Biochemist: The target is a thioredoxin family protein from Flavobacteriaceae: MKHSIQILGTGCPKCQKLTNVVKDVVDQNQIDATIDKVEDIAEIMKFDVMMTPALVIDGDVVAKGRIPSKTELTTWLQN

The starting nanobody, numbered sequentially along its chain, is: QVQLQESGGGLVQAGGSLRLSCAGSGRFEKQEVDAWFRQAPGKEREFVSSIDGKGERTVYRDSVKGRFTIARDNAANAVYLQMNSLKPEDTAVYYCAALDPPDFEFYWGQGTQVTVSS

Co-folded model of the target and the binder:
Amino acid sequence: MKHSIQILGTGCPKCQKLTNVVKDVVDQNQIDATIDKVEDIAEIMKFDVMMTPALVIDGDVVAKGRIPSKTELTTWLQN
Amino acid sequence: QVQLQESGGGLVQAGGSLRLSCAGSGRFEKQEVDAWFRQAPGKEREFVSSIDGKGERTVYRDSVKGRFTIARDNAANAVYLQMNSLKPEDTAVYYCAALDPPDFEFYWGQGTQVTVSS
């Protein structure tokens, strides 16, 4: 199944770190996913998010204001 | 220091209208975004609408699009939310917010209760 991954943030260092961790997990586990960045503030707010970075997997906000562990990411992406 | 105060909340029957006001918004000049969020009991705060500093770009939560209209009056330093065709699911405390875009920092008002009876 192809996953949709969206990274919400305005390009801060934590936002870039989250992007790198997600890419690593996707590559290391050979996950079929798209990874998109959402940097427009109004579009970020439409996810009901008030802190960044935030991570959206298949339309669900799974993390806000933190970088999930690789174990959490693997669990969410291998369902 | 940004100081925001909402007004205009109240009790209204389904199908009715209310106009919320947010005074004192907008101390972060050209880049400020003003928004309305709402929070029902036991639920997370959710986005309702936003407007940019010039009033040219408005964004709405899908469930309120066509019923709610955000506007700003920069001379009065105020932001408004016109709420028409109200439904019981619109019942919540409504908060205005000013957002400082560089840091994604929110400045919140105290909230105003909107209650829509069936």

Structural biologist: None of these binders has been made or assayed, so all structures and binding effects are predictions.

Biochemist: What does R57Y/F104M/F106V do to the nanobody?

Structural biologist: Predicted binding is greatly reduced. In the starting binder, R57 forms salt bridges with target D40 and E43. In CDR3, F104 lies against target I41, I44, M50, M51 and T52, and F106 against M45 and M50. The variant cannot be placed reliably, so I can only infer that losing the charge and two rings is costly.

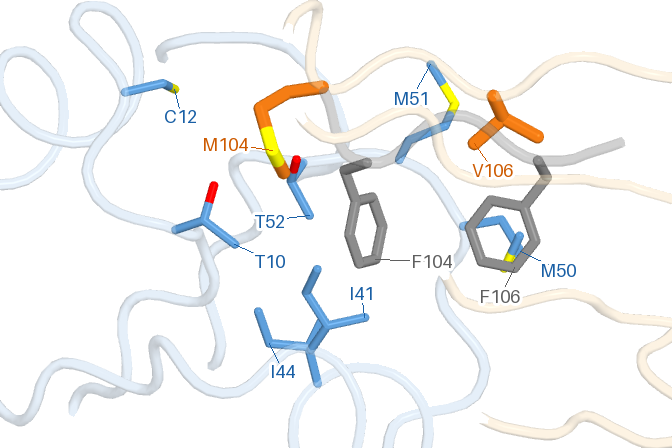
F104M/F106V near target I41, I44, M50 and M51, with old side chains gray, new ones orange and target residues blue. In every panel, a dashed line is a polar contact in that particular model; the text counts only contacts that most of the models share.

Biochemist: Back on the starting design, how does L99E/F104S fare?

Structural biologist: The predicted effect is strongly negative. Binder L99 and F104 both originally touch target I41. No dependable binding geometry emerges for the variant, but a carboxylate and a small polar serine are plausibly poor partners for that hydrophobic surface.

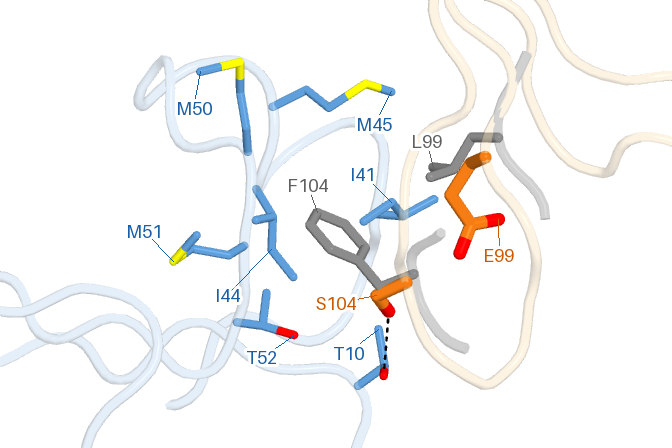
L99E/F104S beside target I41, I44, M45 and M50.

Biochemist: And V59F/P101M?

Structural biologist: Predicted affinity decreases sharply. Binder V59, in CDR2, normally rests on target A42 and K46, and P101, in CDR3, on I41. Larger side chains might crowd these spots, though the variant's position is too uncertain to tell.

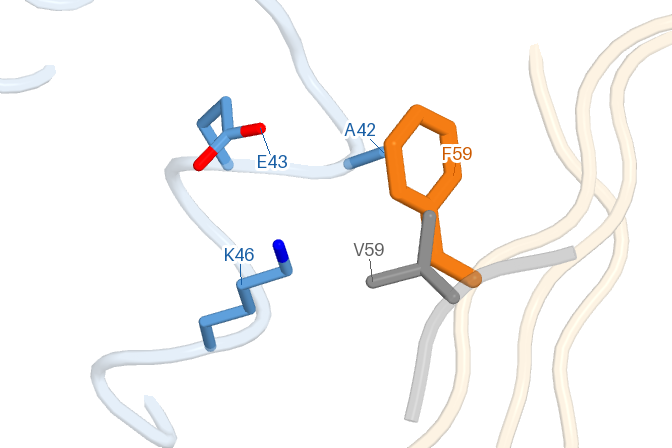
V59F with target A42, E43 and K46.

Biochemist: What happens with R57E/P102I/F104L?

Structural biologist: It is expected to hurt a great deal. Glutamate at binder position 57 could repel target D40 and E43, and leucine offers less surface than the F104 ring. Binder P102 only grazes target T10 to begin with. Without a trustworthy model of this complex, the new contacts are unknown.

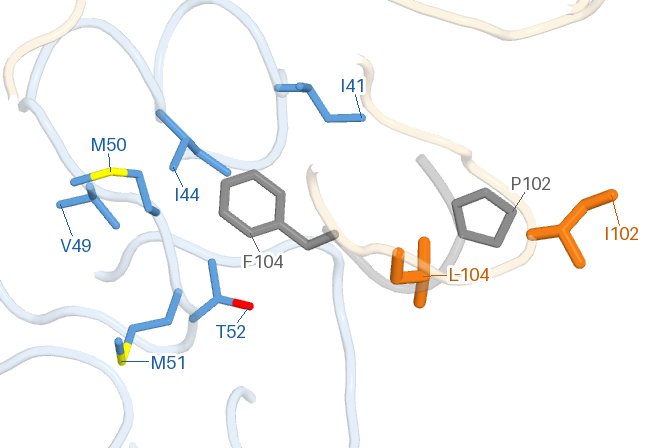
P102I/F104L superimposed on the starting design's pose, near target I41, I44, M50 and M51.

Biochemist: What about R57Y/V59L/L99V?

Structural biologist: The modelled interface deteriorates badly. Binder L59 still meets target A42 and K46, V99 still meets I41, and F104 adds contact with M45. Binder Y57, however, finds no stable partner. The lost salt bridges are the likeliest cause, although the three mutations are not separated.

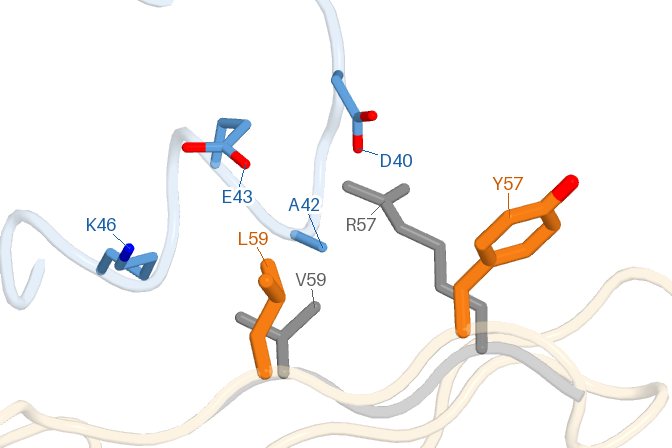
R57Y/V59L with target D40, A42, E43 and K46.

Biochemist: How does V59I/P101R compare with the start?

Structural biologist: Predicted binding is reduced. Binder I59 keeps valine's partners, whereas R101 gives up proline's contact with target I41. Binder V33 now reaches I41, but a long, charged side chain at 101 may be a poor substitute for compact proline.

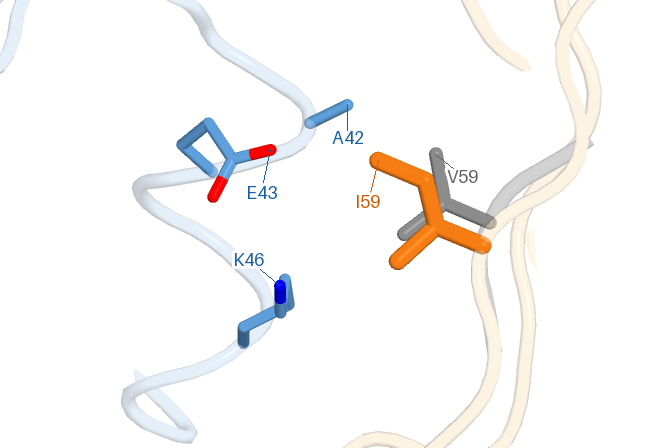
V59I next to target A42, E43 and K46.

Biochemist: And L99I/F106G?

Structural biologist: Predicted affinity decreases. Binder I99 extends its contacts from target I41 to M45 and M50, but G106 hardly reaches M50 and loses M45. The binder's framework R45 also leaves M50, while its E46 no longer sits close to the like-charged target D48. Removing the ring that covers two methionines probably outweighs the gains.

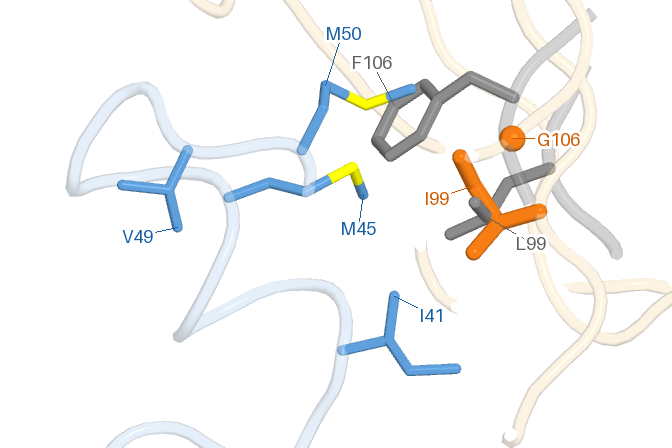
L99I/F106G among target I41, M45, V49 and M50.

Biochemist: What comes of A35T/P101L?

Structural biologist: The predicted effect is large and negative. Binder T35, in CDR1, touches target M45 as alanine does, and L101 touches I41 as proline does. The contacts do not explain this result.

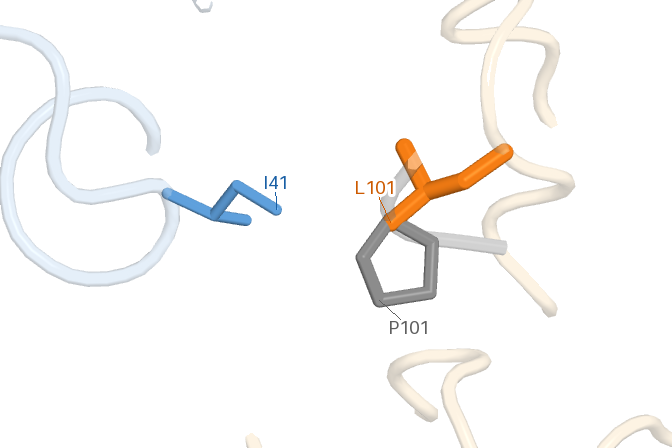
P101L beside target I41.

Biochemist: What does D34L/D103G do?

Structural biologist: Predicted binding is essentially unchanged. Neither binder position, 34 in CDR1 or 103 in CDR3, engages the target consistently before or after, which may explain the tolerance. The starting nanobody remains the best design so far.

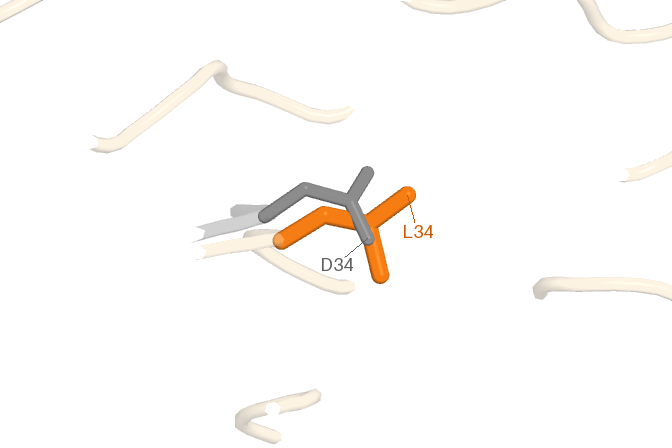
D34L, with no target residue near enough to show.

Biochemist: How about V33Y/D34L/F104Y?

Structural biologist: The modelled interface improves, making this the best design so far. Binder V33 only brushes target M45, whereas Y33 lies against both I41 and M45. Binder Y104 keeps phenylalanine's partners and adds target M45 and V49, hydrogen bonding to the backbone of each. Tyrosine seems suited here because its ring covers hydrophobic side chains while its hydroxyl satisfies nearby polar backbone.

Target M45 also trades contact with binder A35 and F37 for binder S50. Since L34 stays out of the interface, the tyrosines are the likely contributors, but neither can be credited alone.

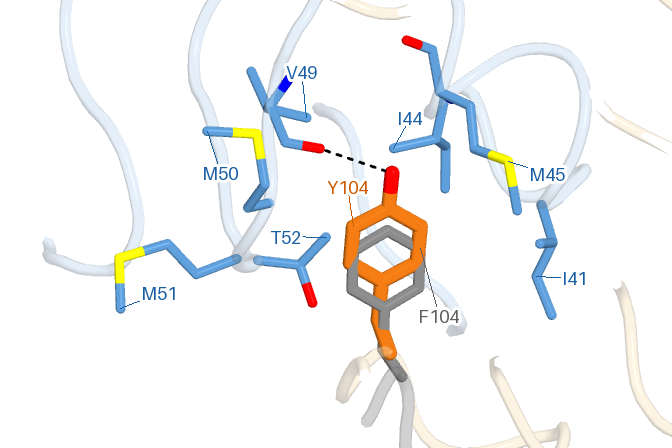
F104Y with target I41, I44, M45, V49 and M50.

Biochemist: With those three carried forward, what does L99I/P102R do?

Structural biologist: Predicted affinity increases, and this becomes the best design so far. Binder I99 keeps target I41 and adds M45, which also regains binder F37. Binder P102 has a backbone hydrogen bond to target T10 in the preceding design, whereas R102 merely skims T10. Isoleucine's different branching may fit the hydrophobic patch better, although its effect is not isolated from arginine's.

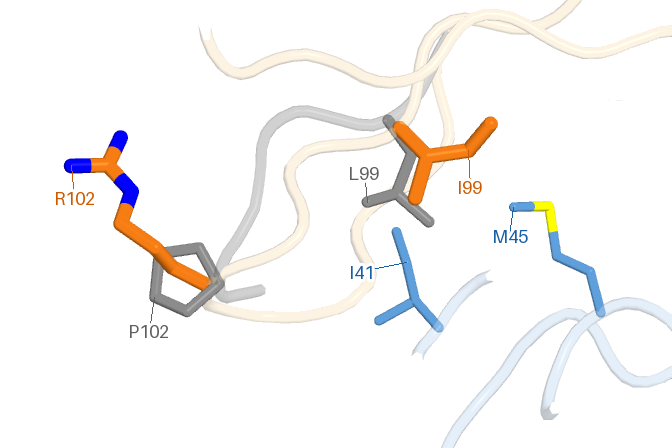
L99I/P102R with target I41 and M45.

Biochemist: Building on that design, what about R57H/V59Y/F106M?

Structural biologist: Predicted binding is severely reduced. Binder H57 loses the salt bridges to target D40 and E43, probably because histidine is shorter and mostly neutral. Binder position 59 shifts from target K46 to A42, and M106 keeps target M50 but lets go of M45. Any of these could contribute, and extra contact between binder Y104 and target V49 does not compensate.

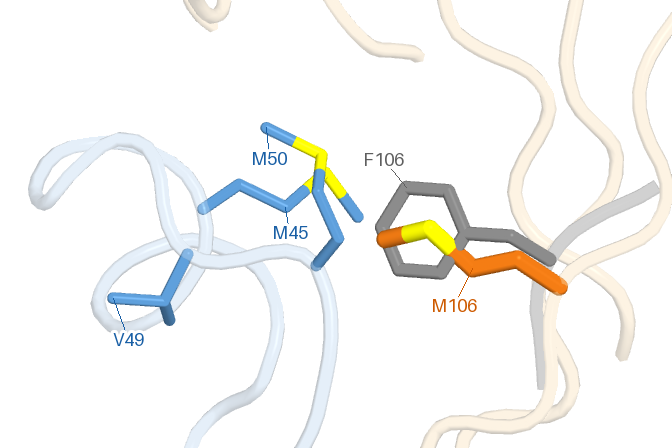
F106M near target M45, V49 and M50.

Biochemist: And A35V/R57Y/Y104L?

Structural biologist: This variant is expected to hurt substantially. Binder L104 retains only target I41 and M51, losing both backbone hydrogen bonds. Binder Y57 touches target D40 and A42 and hydrogen bonds to D40, but the salt bridges are gone. Target M45 gains firmer contact with binder V35 while losing binder S50, and binder V59 picks up A42. The losses at 57 and 104 probably dominate.

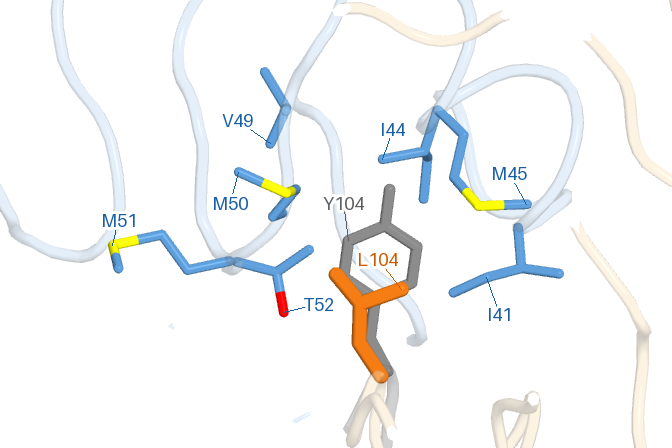
Y104L with target I41, M45, V49, M50 and M51.

Biochemist: How does P101L/R102N turn out?

Structural biologist: The modelled interface deteriorates. Binder L101 still meets target I41, and N102 is as marginal at T10 as arginine. Elsewhere, binder R45 loses target M50, and Y104 loses its hydrogen bond to the M45 backbone. That suggests an indirect disturbance, but the cause is unclear.

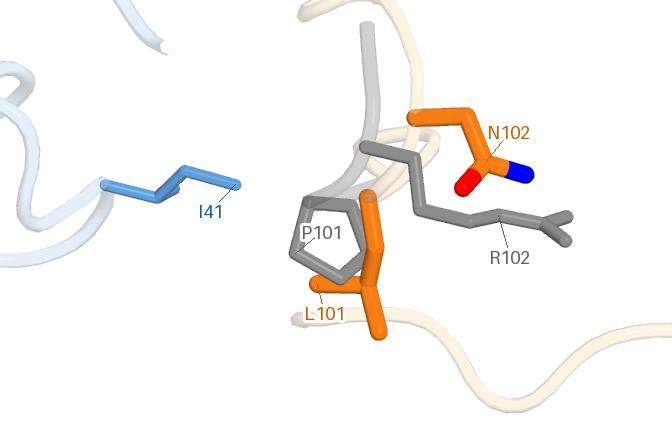
P101L/R102N near target I41.

Biochemist: What is the result of Q31Y/D100R/P101A?

Structural biologist: The predicted effect is roughly neutral. Binder positions 31 and 100 have no lasting target contact in either form, and A101 trades proline's contact with target I41 for a light touch on I41 and T10. The bond from binder Y104 to target M45 disappears here too, so its loss alone is unlikely to explain the previous result.

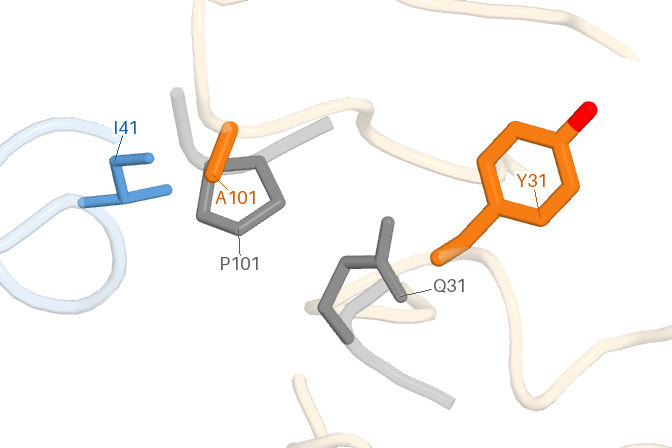
Q31Y/P101A with target I41.

Biochemist: And K30D/E105T?

Structural biologist: Predicted affinity stays about level. Both mutations alter the binder's charge, one in CDR1 and one in CDR3, but neither the old nor the new residues have a regular partner on the target.

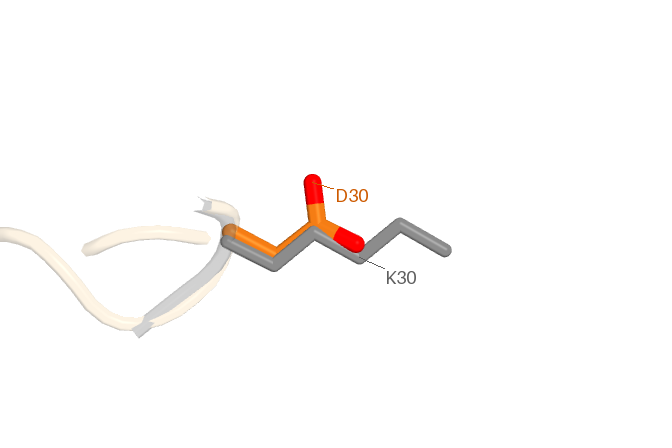
K30D, with no target residue within drawing range.

Biochemist: What about E29S/D103G?

Structural biologist: It is expected to make little difference. Binder position 29 stays outside the interface, and G103 gives up only a faint contact with target T10. Binder V59 gains target A42 without evident benefit.

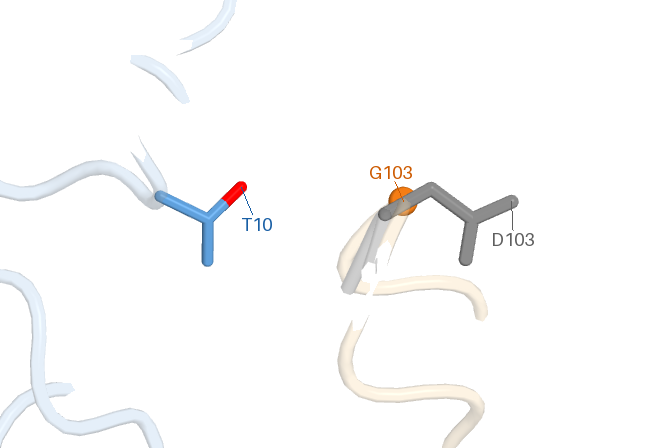
D103G near target T10.

Biochemist: How does D100R/P101A fare?

Structural biologist: Predicted binding is about the same as for the best design so far. Binder position 100 again has no consistent partner, and A101 only brushes target T10 and I41. The outcome matches that of the variant that also carries Q31Y, suggesting that proline's closer contact with I41 is dispensable in this setting.

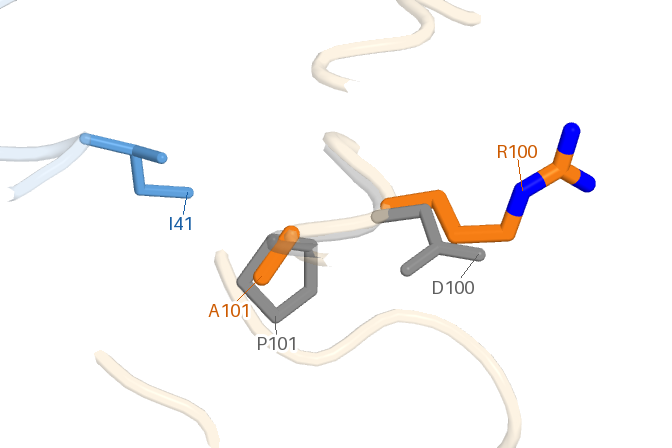
D100R/P101A beside target I41.

Biochemist: Which design is best overall?

Structural biologist: The one carrying V33Y/D34L/L99I/P102R/F104Y. Its predicted binding is greatly improved over the start, and its interface is modelled with confidence. Its sequence is: QVQLQESGGGLVQAGGSLRLSCAGSGRFEKQEYLAWFRQAPGKEREFVSSIDGKGERTVYRDSVKGRFTIARDNAANAVYLQMNSLKPEDTAVYYCAAIDPRDYEFYWGQGTQVTVSS

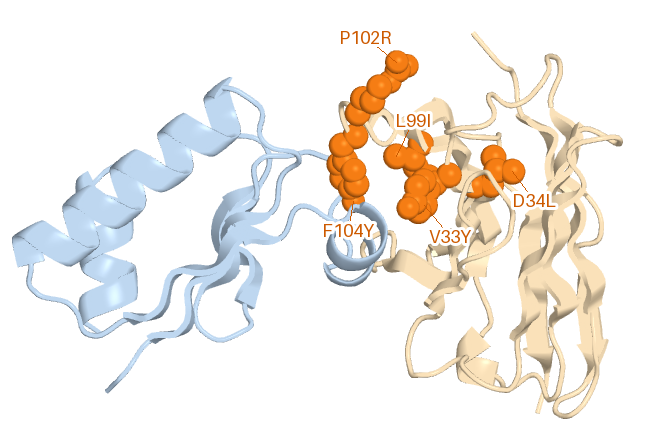
The whole final complex, with the target pale blue, the binder pale orange and the side chains that differ from the start as orange spheres.

Biochemist: So what does this target want from a binder?

Structural biologist: The predictions favor covering the hydrophobic patch around target I41, M45 and M50 with aromatic and branched side chains. The binder supplies Y33, I99, F106 and Y104, which also hydrogen bonds to the target backbone, supported by framework F37, F47 and W108. They also favor positive charge opposite the target's acidic residues, with binder R57 pairing with D40 and E43, and the unvaried R61 with D48.

The modelled results argue against replacing binder R57, removing the ring at 104 or 106, or enlarging 35, 59 or 101, with the caution that each of those changes comes alongside others. Binder positions with little or no target contact, namely 29 to 31, 34, 100, 103 and 105, appear to tolerate the substitutions tried.